Biochemist: The target is the thiosulfate oxidation carrier protein SoxY, from Pseudomonadota: MILASMVMQTRRNVLAGAAAMGTIALIPVQAAAAPELLAVETARLTGGAAVKDGRVQLTIPALAENGFSVFTTVEVDSPMTAADHVRRIHILSERNPIAHLLTWHIGPRSGIAKVSTNIRLAATQQITALVEMSDGSFWRDRKEVVVTVAACIDGR

The starting minibinder is: MRVLVQFREYEFLFDISDDIWLDDGYFRTTFTLPDGSELVVIFETDDNNLYAYYFRADDDGPVFYVFRR

A model of the two together, with the target as the first chain:
């Protein structure tokens, strides 16, 4: 369909006439070489602390017919107050070449503890949502995703 | 890459797992605001440019802009 690029330009043109109430800042951060194993990444992110099940709801299709774009939502049971809030939400893969896919850093100023994204899956695998809370505790949810058309991530 | 998004009194920070996701030239994520509406943040790349913009995924009227590198 030829019209997809026109939608973006139209939205840009509309914004040119409106007062923006926000900014986006890009901060280049060079990560050290990332480990590719889920267990190593989990230990790195938690400092070896115990990870509990609960508080985290990972929603992801059990069957992904298109592994190139799999819609994923993470919701955390937290009031998002100064005393009780989410600090970080991580998405970790078991079988992608890079286990640590994404981190959201949120807090009381970030709204409610519900985020979404699309991720790429290299194979049928378990996906983990790992959450760090304001009290230093770590929580997770995990879901198996069957992938029929896998993303070719290592074939860059 | 670390991204800071400031919208009204809200502040969102996220780290994108690197070149793999940006190699498709497209990345999208969504934050849920306290009123239940969604703020959509999109990244697009071409050979030498990174475009980043956000908008509300609602019907109240858009607020968008485009960065160029």
């Amino acid at each position: 369909m030829i019209l997809a690029s026109m939608v973006m330009q139209t939205r840009r043109n509309v914004l040119a006439g409106a007062a923006a109430m926000g900014t986006i800042a890009l901060i280049p951060v060079q990560a050290a070489a990332a480990p590719e194993l889920l267990a190593v990444e989990t230990a790195r992110l938690t400092g070896g602390a115990a990870v509990k099940d609960g508080r985290v709801q990972l929603t992801i299709p059990a069957l992904a017919e298109n592994g190139f774009s799999v819609f994923t939502t993470v919701e955390v049971d937290s009031p998002m107050t100064a005393a009780d809030h989410v600090r970080r939400i991580h998405i970790l893969s078991e079988r992608n070449p890079i286990a640590h896919l994404l981190t959201w850093h949120i807090g009381p100023r970030s709204g409610i503890a519900k985020v979404s994204t699309n991720i790429r899956l290299a194979a049928t695998q378990q996906i983990t949502a790992l959450v760090e809370m304001s009290d230093g505790s770590f929580w997770r949810d995990r879901k198996e995703v069957v992938v029929t058309v896998a993303a070719c991530i290592d074939g860059r | 890459m670390r991204v800071l998004v400031q919208f009204r009194e809200y502040e969102f920070l996220f780290d994108i797992s690197d070149d793999i996701w940006l190699d498709d030239g497209y990345f999208r994520t969504t934050f849920t605001l306290p009123d239940g509406s969604e703020l959509v943040v999109i990244f697009e790349t071409d050979d030498n440019n990174l475009y980043a913009y956000y908008f509300r995924a609602d019907d109240d009227g858009p607020v968008f802009y485009v960065f160029r590198r």

Structural biologist: All structures and binding outcomes here are computer predictions, not measurements.

Biochemist: The first step changes the binder's phenylalanine 14 to asparagine and aspartate 15 to glutamate in strand two, plus isoleucine 20 to methionine and proline 34 to lysine in loops. The start has no reliable pose to show their contacts. Would it bind better or worse?

Structural biologist: Better, it is predicted, making this the current lead. Glu15 pairs backbones with target Thr103 and hydrogen-bonds to His105, while Asn14 grazes Thr103 and Trp104. Met20 rests against target Leu101 and Ile119, and Lys34 against Gly111. Strand pairing probably helps, but no single edit can be credited.

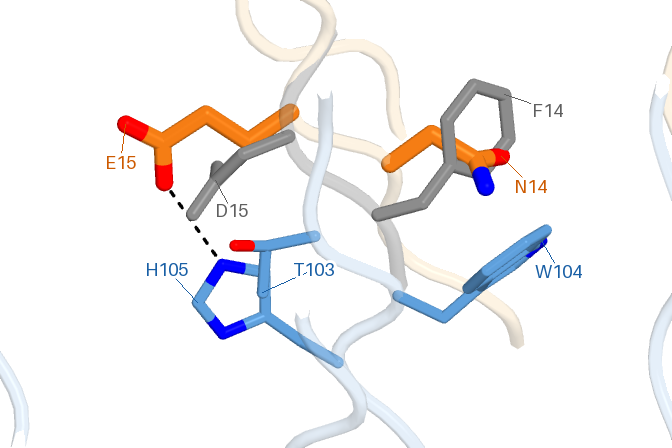
Aspartate 15 to glutamate and phenylalanine 14 to asparagine by target Thr103, Trp104 and His105, with old side chains gray, new ones orange and target residues blue. In every panel, a dashed line is a polar contact in that particular model; a bond that most other predictions lack is treated as absent in the text.

Biochemist: Loop residue Glu9 brushes target Arg109. With glutamate 9 to aspartate, should we expect improvement?

Structural biologist: No, expect no meaningful change. The shorter acid keeps that marginal contact, and the lead stays.

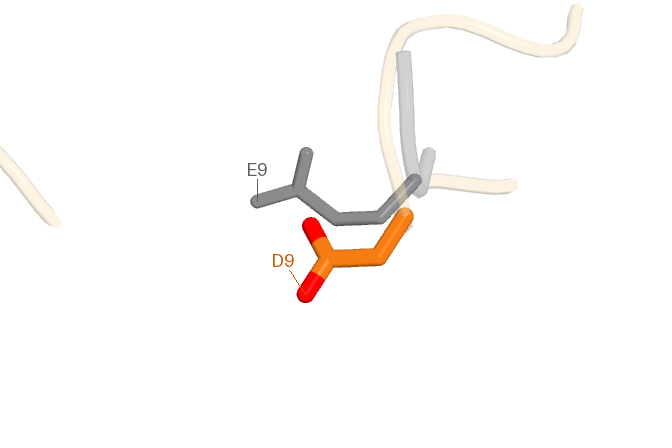
Glutamate 9 to aspartate, with no target residue near enough to draw.

Biochemist: In strand three, Arg28's backbone bonds to target Thr117. Is the arginine 28 to proline variant a weaker or stronger partner?

Structural biologist: Neither, by prediction, so it is dropped. The bond survives, suggesting the arginine side chain is dispensable.

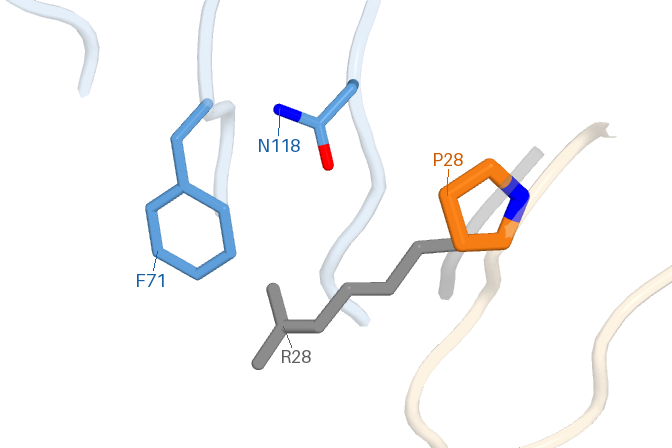
Arginine 28 to proline near target Phe71 and Asn118.

Biochemist: Lys34 lies against target Gly111. Better or worse after lysine 34 to glutamate?

Structural biologist: It should be similar, and the lead stands. Glu34 keeps the contact, so charge seems unimportant here.

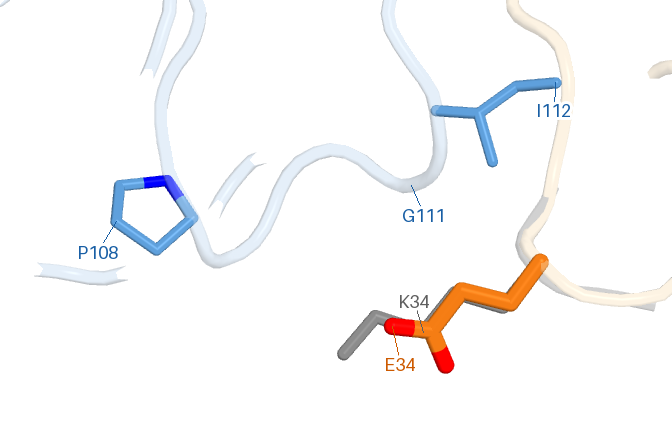
Lysine 34 to glutamate by target Pro108, Gly111 and Ile112.

Biochemist: Now tryptophan 21 to glutamate, arginine 28 to serine, lysine 34 to methionine and aspartate 47 to leucine. Loop residue Trp21's backbone bonds to target Arg120, Arg28 and Lys34 sit as before, and Asp47, also in a loop, has no lasting contact. Should we expect improvement?

Structural biologist: No real change is expected, so none is kept. Met34 adds target Ile112, and Leu47 stays clear. The bonds at 21 and 28 persist, presumably because they use the backbone.

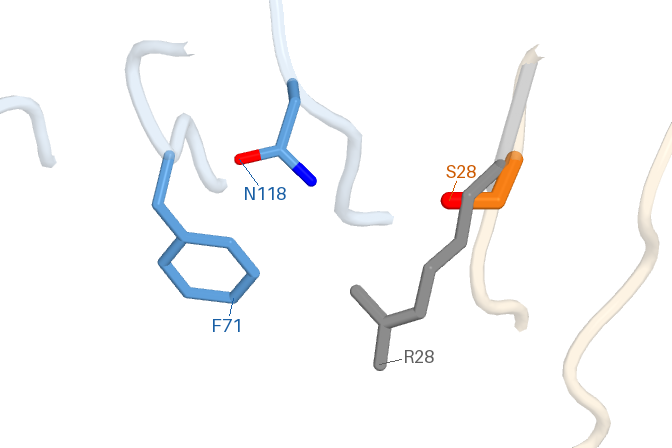
Arginine 28 to serine near target Phe71 and Asn118.

Biochemist: Glu11, in strand two, has backbone bonds to target Arg109 and Ser110, and a salt bridge to Arg109. Is glutamate 11 to proline weaker or stronger?

Structural biologist: Apparently neither in the model, and Glu11 stays. Proline lacks both charge and a backbone NH, and keeps only the Ser110 bond. The Arg109 links seem expendable.

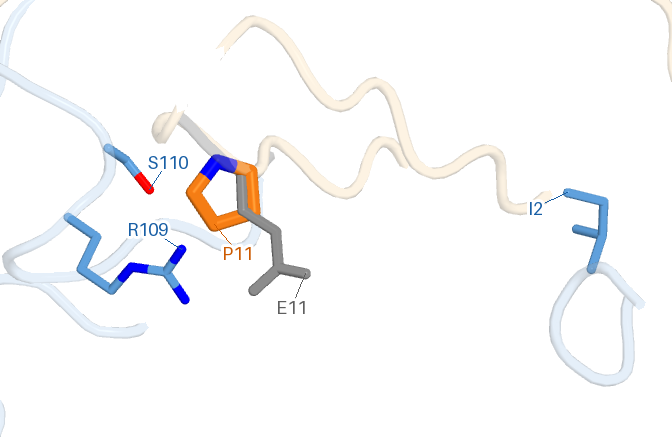
Glutamate 11 to proline by target Arg109 and Ser110.

Biochemist: With Lys34 still against target Gly111, better or worse after lysine 34 to asparagine?

Structural biologist: Predicted better, and it becomes the current lead. Asn34 only skims target Gly111 and Ile112, but the binder resettles: Asn14 bonds to target Thr103's backbone and Asp19 meets Leu101. The benefit may be indirect.

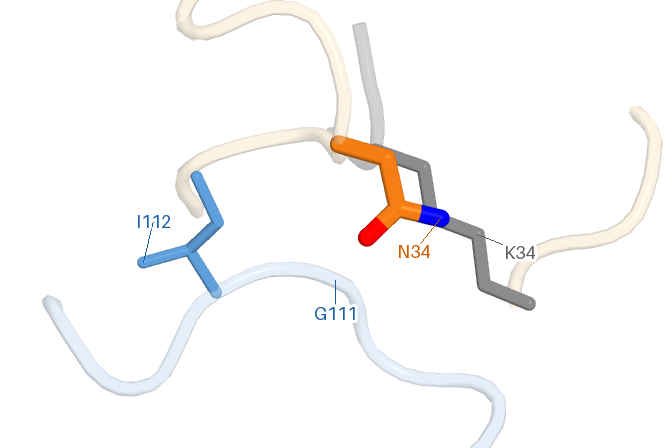
Lysine 34 to asparagine by target Gly111 and Ile112.

Biochemist: In strand two, Phe12 contacts target Ser110, and Leu13 leans on and pairs backbones with His105. Should phenylalanine 12 to tyrosine with leucine 13 to isoleucine improve things?

Structural biologist: Yes, improvement is expected, and both join the lead. Tyr12 adds a hydrogen bond to target Ser110's backbone, and Ile13 preserves the His105 contacts. The hydroxyl or isoleucine's preference for strands could be responsible.

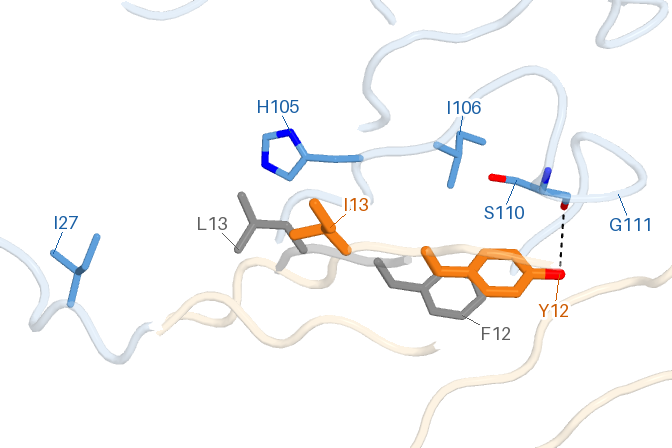
Phenylalanine 12 to tyrosine and leucine 13 to isoleucine by target His105, Ile106 and Ser110.

Biochemist: Glu9 grazes target Arg109, and Tyr12 holds Ser110. Is glutamate 9 to tryptophan with tyrosine 12 to arginine weaker or stronger?

Structural biologist: Much weaker, it is predicted, so both are discarded. Trp9 still only grazes. Arg12 moves against target His105 and near Arg88, and Glu11 loses its Arg109 bonds. Repulsion between the arginines is plausible, though neither edit is isolated.

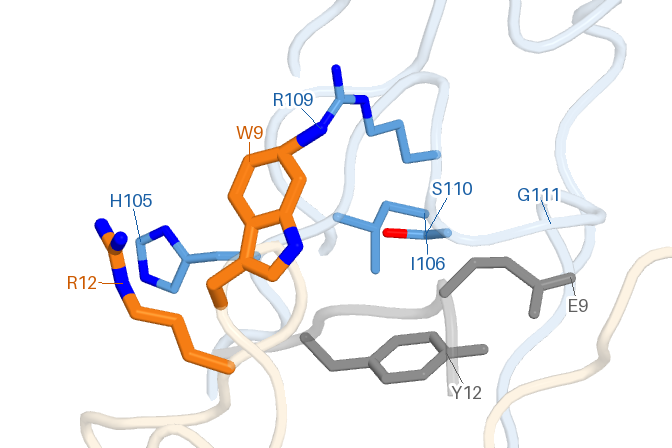
Tyrosine 12 to arginine and glutamate 9 to tryptophan by target His105, Arg109 and Ser110.

Biochemist: Leu50, in strand five, has no persistent target contact. Better or worse after leucine 50 to isoleucine?

Structural biologist: Better in the model, giving a new current lead. Ile50 makes no lasting contact either, but Tyr12 trades target Ser110 for Trp104 and Ile106, and Asn14 bonds to Thr103 again. Perhaps the binder's own sheet adjusts, offering the ring a greasier surface.

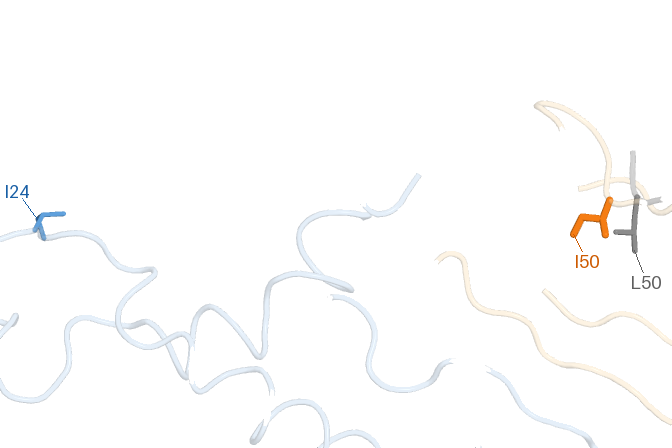
Leucine 50 to isoleucine, with target Ile24.

Biochemist: Asn34 skims target Gly111 and Ile112. Should asparagine 34 to lysine bring improvement?

Structural biologist: No, expect a steep decline, so Asn34 stays. Lysine touches those residues and target Pro108 only lightly. That agrees with the earlier preference for asparagine, but the contacts don't explain it.

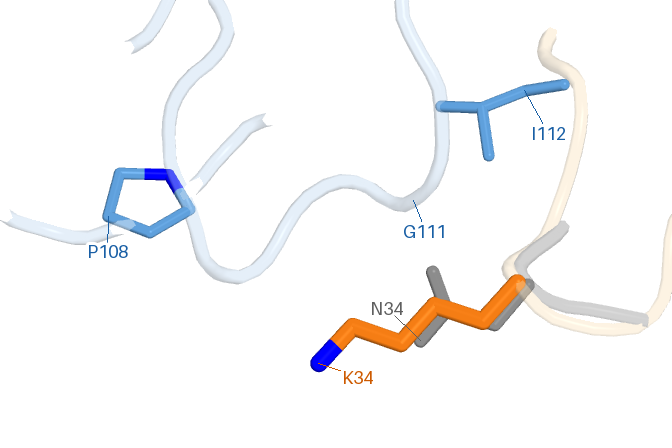
Asparagine 34 to lysine by target Pro108, Gly111 and Ile112.

Biochemist: Loop residue Asp19 bonds to target Ile98's backbone and contacts Leu101. Thr32, in strand three, pairs with target Ile112 and Lys114 and adds a side-chain bond to Lys114's backbone. Is aspartate 19 to serine with threonine 32 to valine weaker or stronger?

Structural biologist: Weaker, the prediction suggests, and the lead stands. Ser19 keeps only faint contacts, and Val32, lacking a hydroxyl, no longer hydrogen-bonds to Lys114. Either loss could matter.

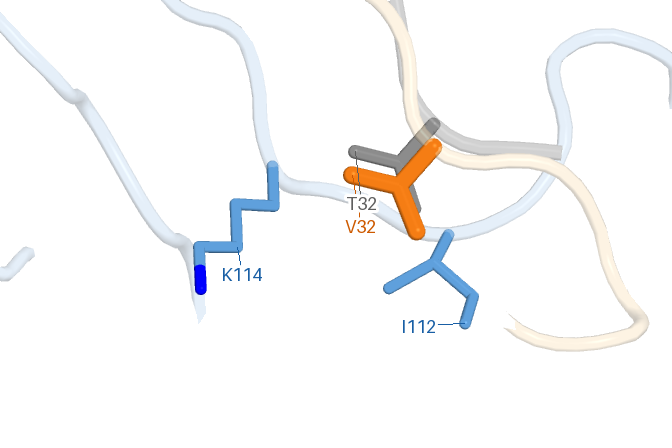
Threonine 32 to valine by target Ile112 and Lys114.

Biochemist: In strand two, Tyr10 covers target Gly111 and Ile16 contacts Leu102. Better or worse after tyrosine 10 to histidine with isoleucine 16 to leucine?

Structural biologist: Far worse, by prediction, so neither is kept. Leu16 still reaches Leu102, but His10 hardly meets Gly111, and Tyr12 leaves target Trp104 and Ile106. A smaller ring or a poorer strand former may unsettle this edge.

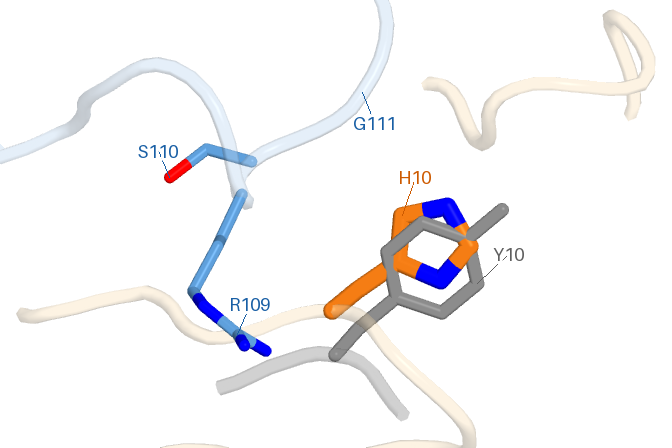
Tyrosine 10 to histidine by target Arg109, Ser110 and Gly111.

Biochemist: Arg28's backbone now bonds to target Thr117 and Asn118, and Thr32 holds Ile112 and Lys114. Should arginine 28 to lysine with threonine 32 to valine help?

Structural biologist: No, expect a large decline, and the lead stays. No dependable pose remains. Since position 28 has tolerated other residues, I suspect the valine, without proof.

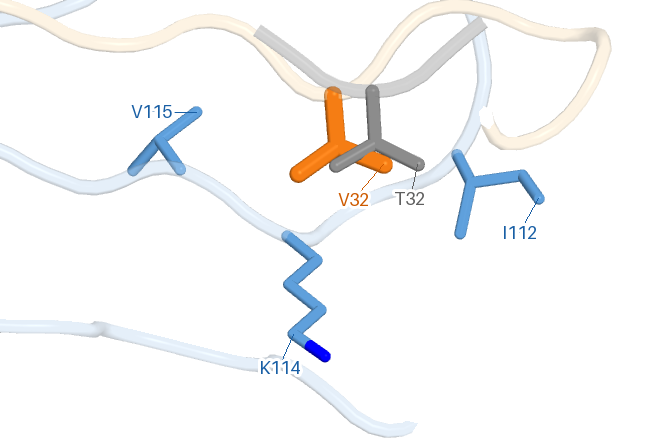
Threonine 32 to valine by target Ile112, Lys114 and Val115.

Biochemist: Ser17, in strand two, nestles against target Ile98 and Leu101, bonding to Leu101's backbone through both backbone and side chain. Is serine 17 to aspartate weaker or stronger?

Structural biologist: Far weaker in the model, so serine stays. Asp17 holds no stable contact. A charge probably fits badly in this hydrophobic spot.

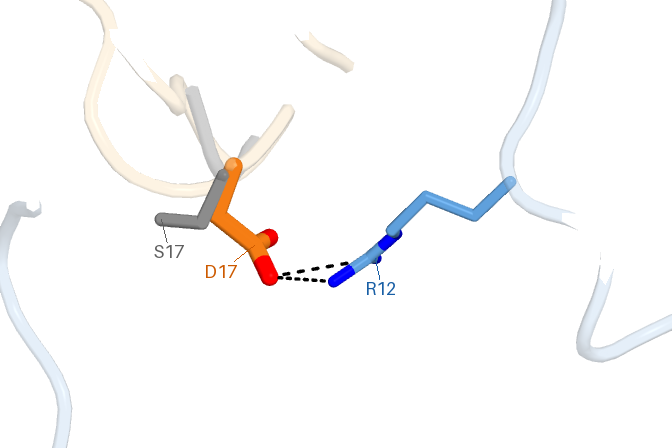
Serine 17 to aspartate, with target Arg12.

Biochemist: Thr29, in strand three, rests on target Trp104. Better or worse after threonine 29 to proline?

Structural biologist: It should be similar, and the lead is unchanged. Pro29 only brushes Trp104, while Tyr12 returns to target Ser110 and Asn14 bonds to Trp104, perhaps compensating.

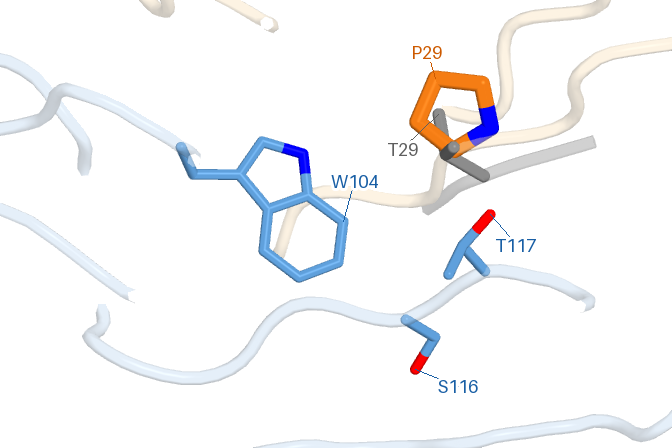
Threonine 29 to proline by target Trp104, Ser116 and Thr117.

Biochemist: Loop residue Asp18 just reaches target Ile98. Should aspartate 18 to glutamine bring improvement?

Structural biologist: No, expect a sharp decline, so Asp18 stays. Gln18's backbone bonds to target Ser116 and Thr117 as the binder shifts, and Tyr12 loses Trp104 and Ile106. Aspartate may shape the loop.

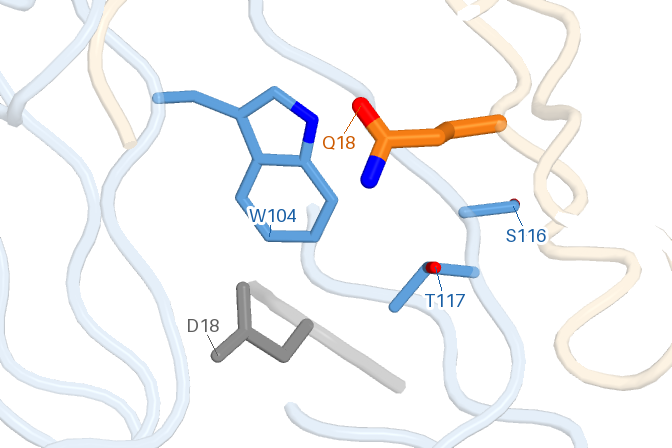
Aspartate 18 to glutamine by target Trp104, Ser116 and Thr117.

Biochemist: Arg28 bonds to target Thr117 and Asn118, and Thr29 rests on Trp104. Is arginine 28 to lysine with threonine 29 to proline weaker or stronger?

Structural biologist: Apparently neither, as modelled, so the lead stands. Both new residues touch only lightly, and Tyr12 and Asn14 rearrange as with proline alone. Lysine's tolerance here strengthens the suspicion of Val32.

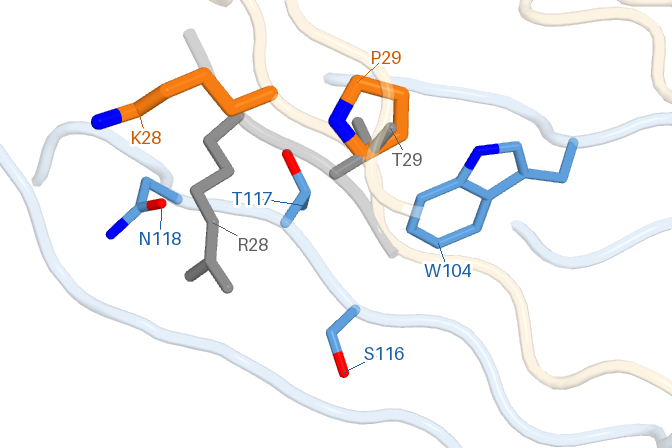
Arginine 28 to lysine and threonine 29 to proline by target Trp104, Ser116, Thr117 and Asn118.

Biochemist: Which design is best overall?

Structural biologist: The lead that gained Ile50, predicted to bind far better than the start: MRVLVQFREYEYINEISDDMWLDDGYFRTTFTLNDGSELVVIFETDDNNIYAYYFRADDDGPVFYVFRR

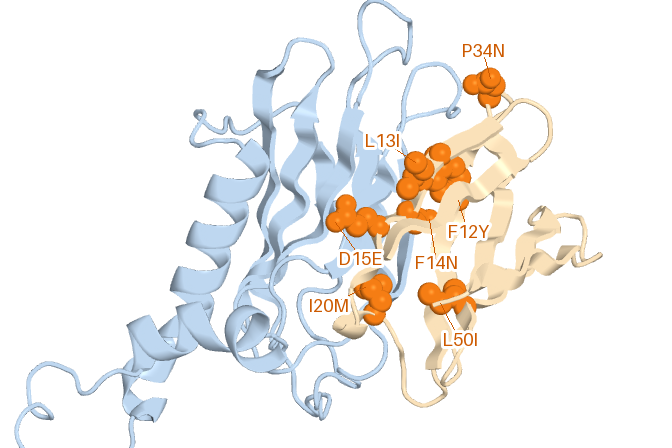
The final complex, target pale blue and binder pale orange, with side chains differing from the start as orange spheres.

Biochemist: What does this target want?

Structural biologist: The predictions favor backbone pairing along two edges: binder residues 13, 15 and 17 with target His105, Thr103 and Leu101, and binder residues 28, 30 and 32 with target Asn118, Ser116, Lys114 and Ile112.

They favor hydrophobic packing alongside, with binder Tyr12 on target Trp104 and Ile106, and binder Ile16, Met20 and Phe27 around target Leu102. Small hydroxyl side chains appear to suit binder positions 17 and 32, where they bond to target backbone. Asp18, Asn34 and Ile50 are preferred despite little or no contact, whereas positions 11, 28 and 29 look tolerant.

They disfavor aspartate at 17, glutamine at 18 and lysine at 34. Arginine at 12, valine at 32 and the substitutions at 10, 16 and 19 also warrant caution, though they appear only in combined edits.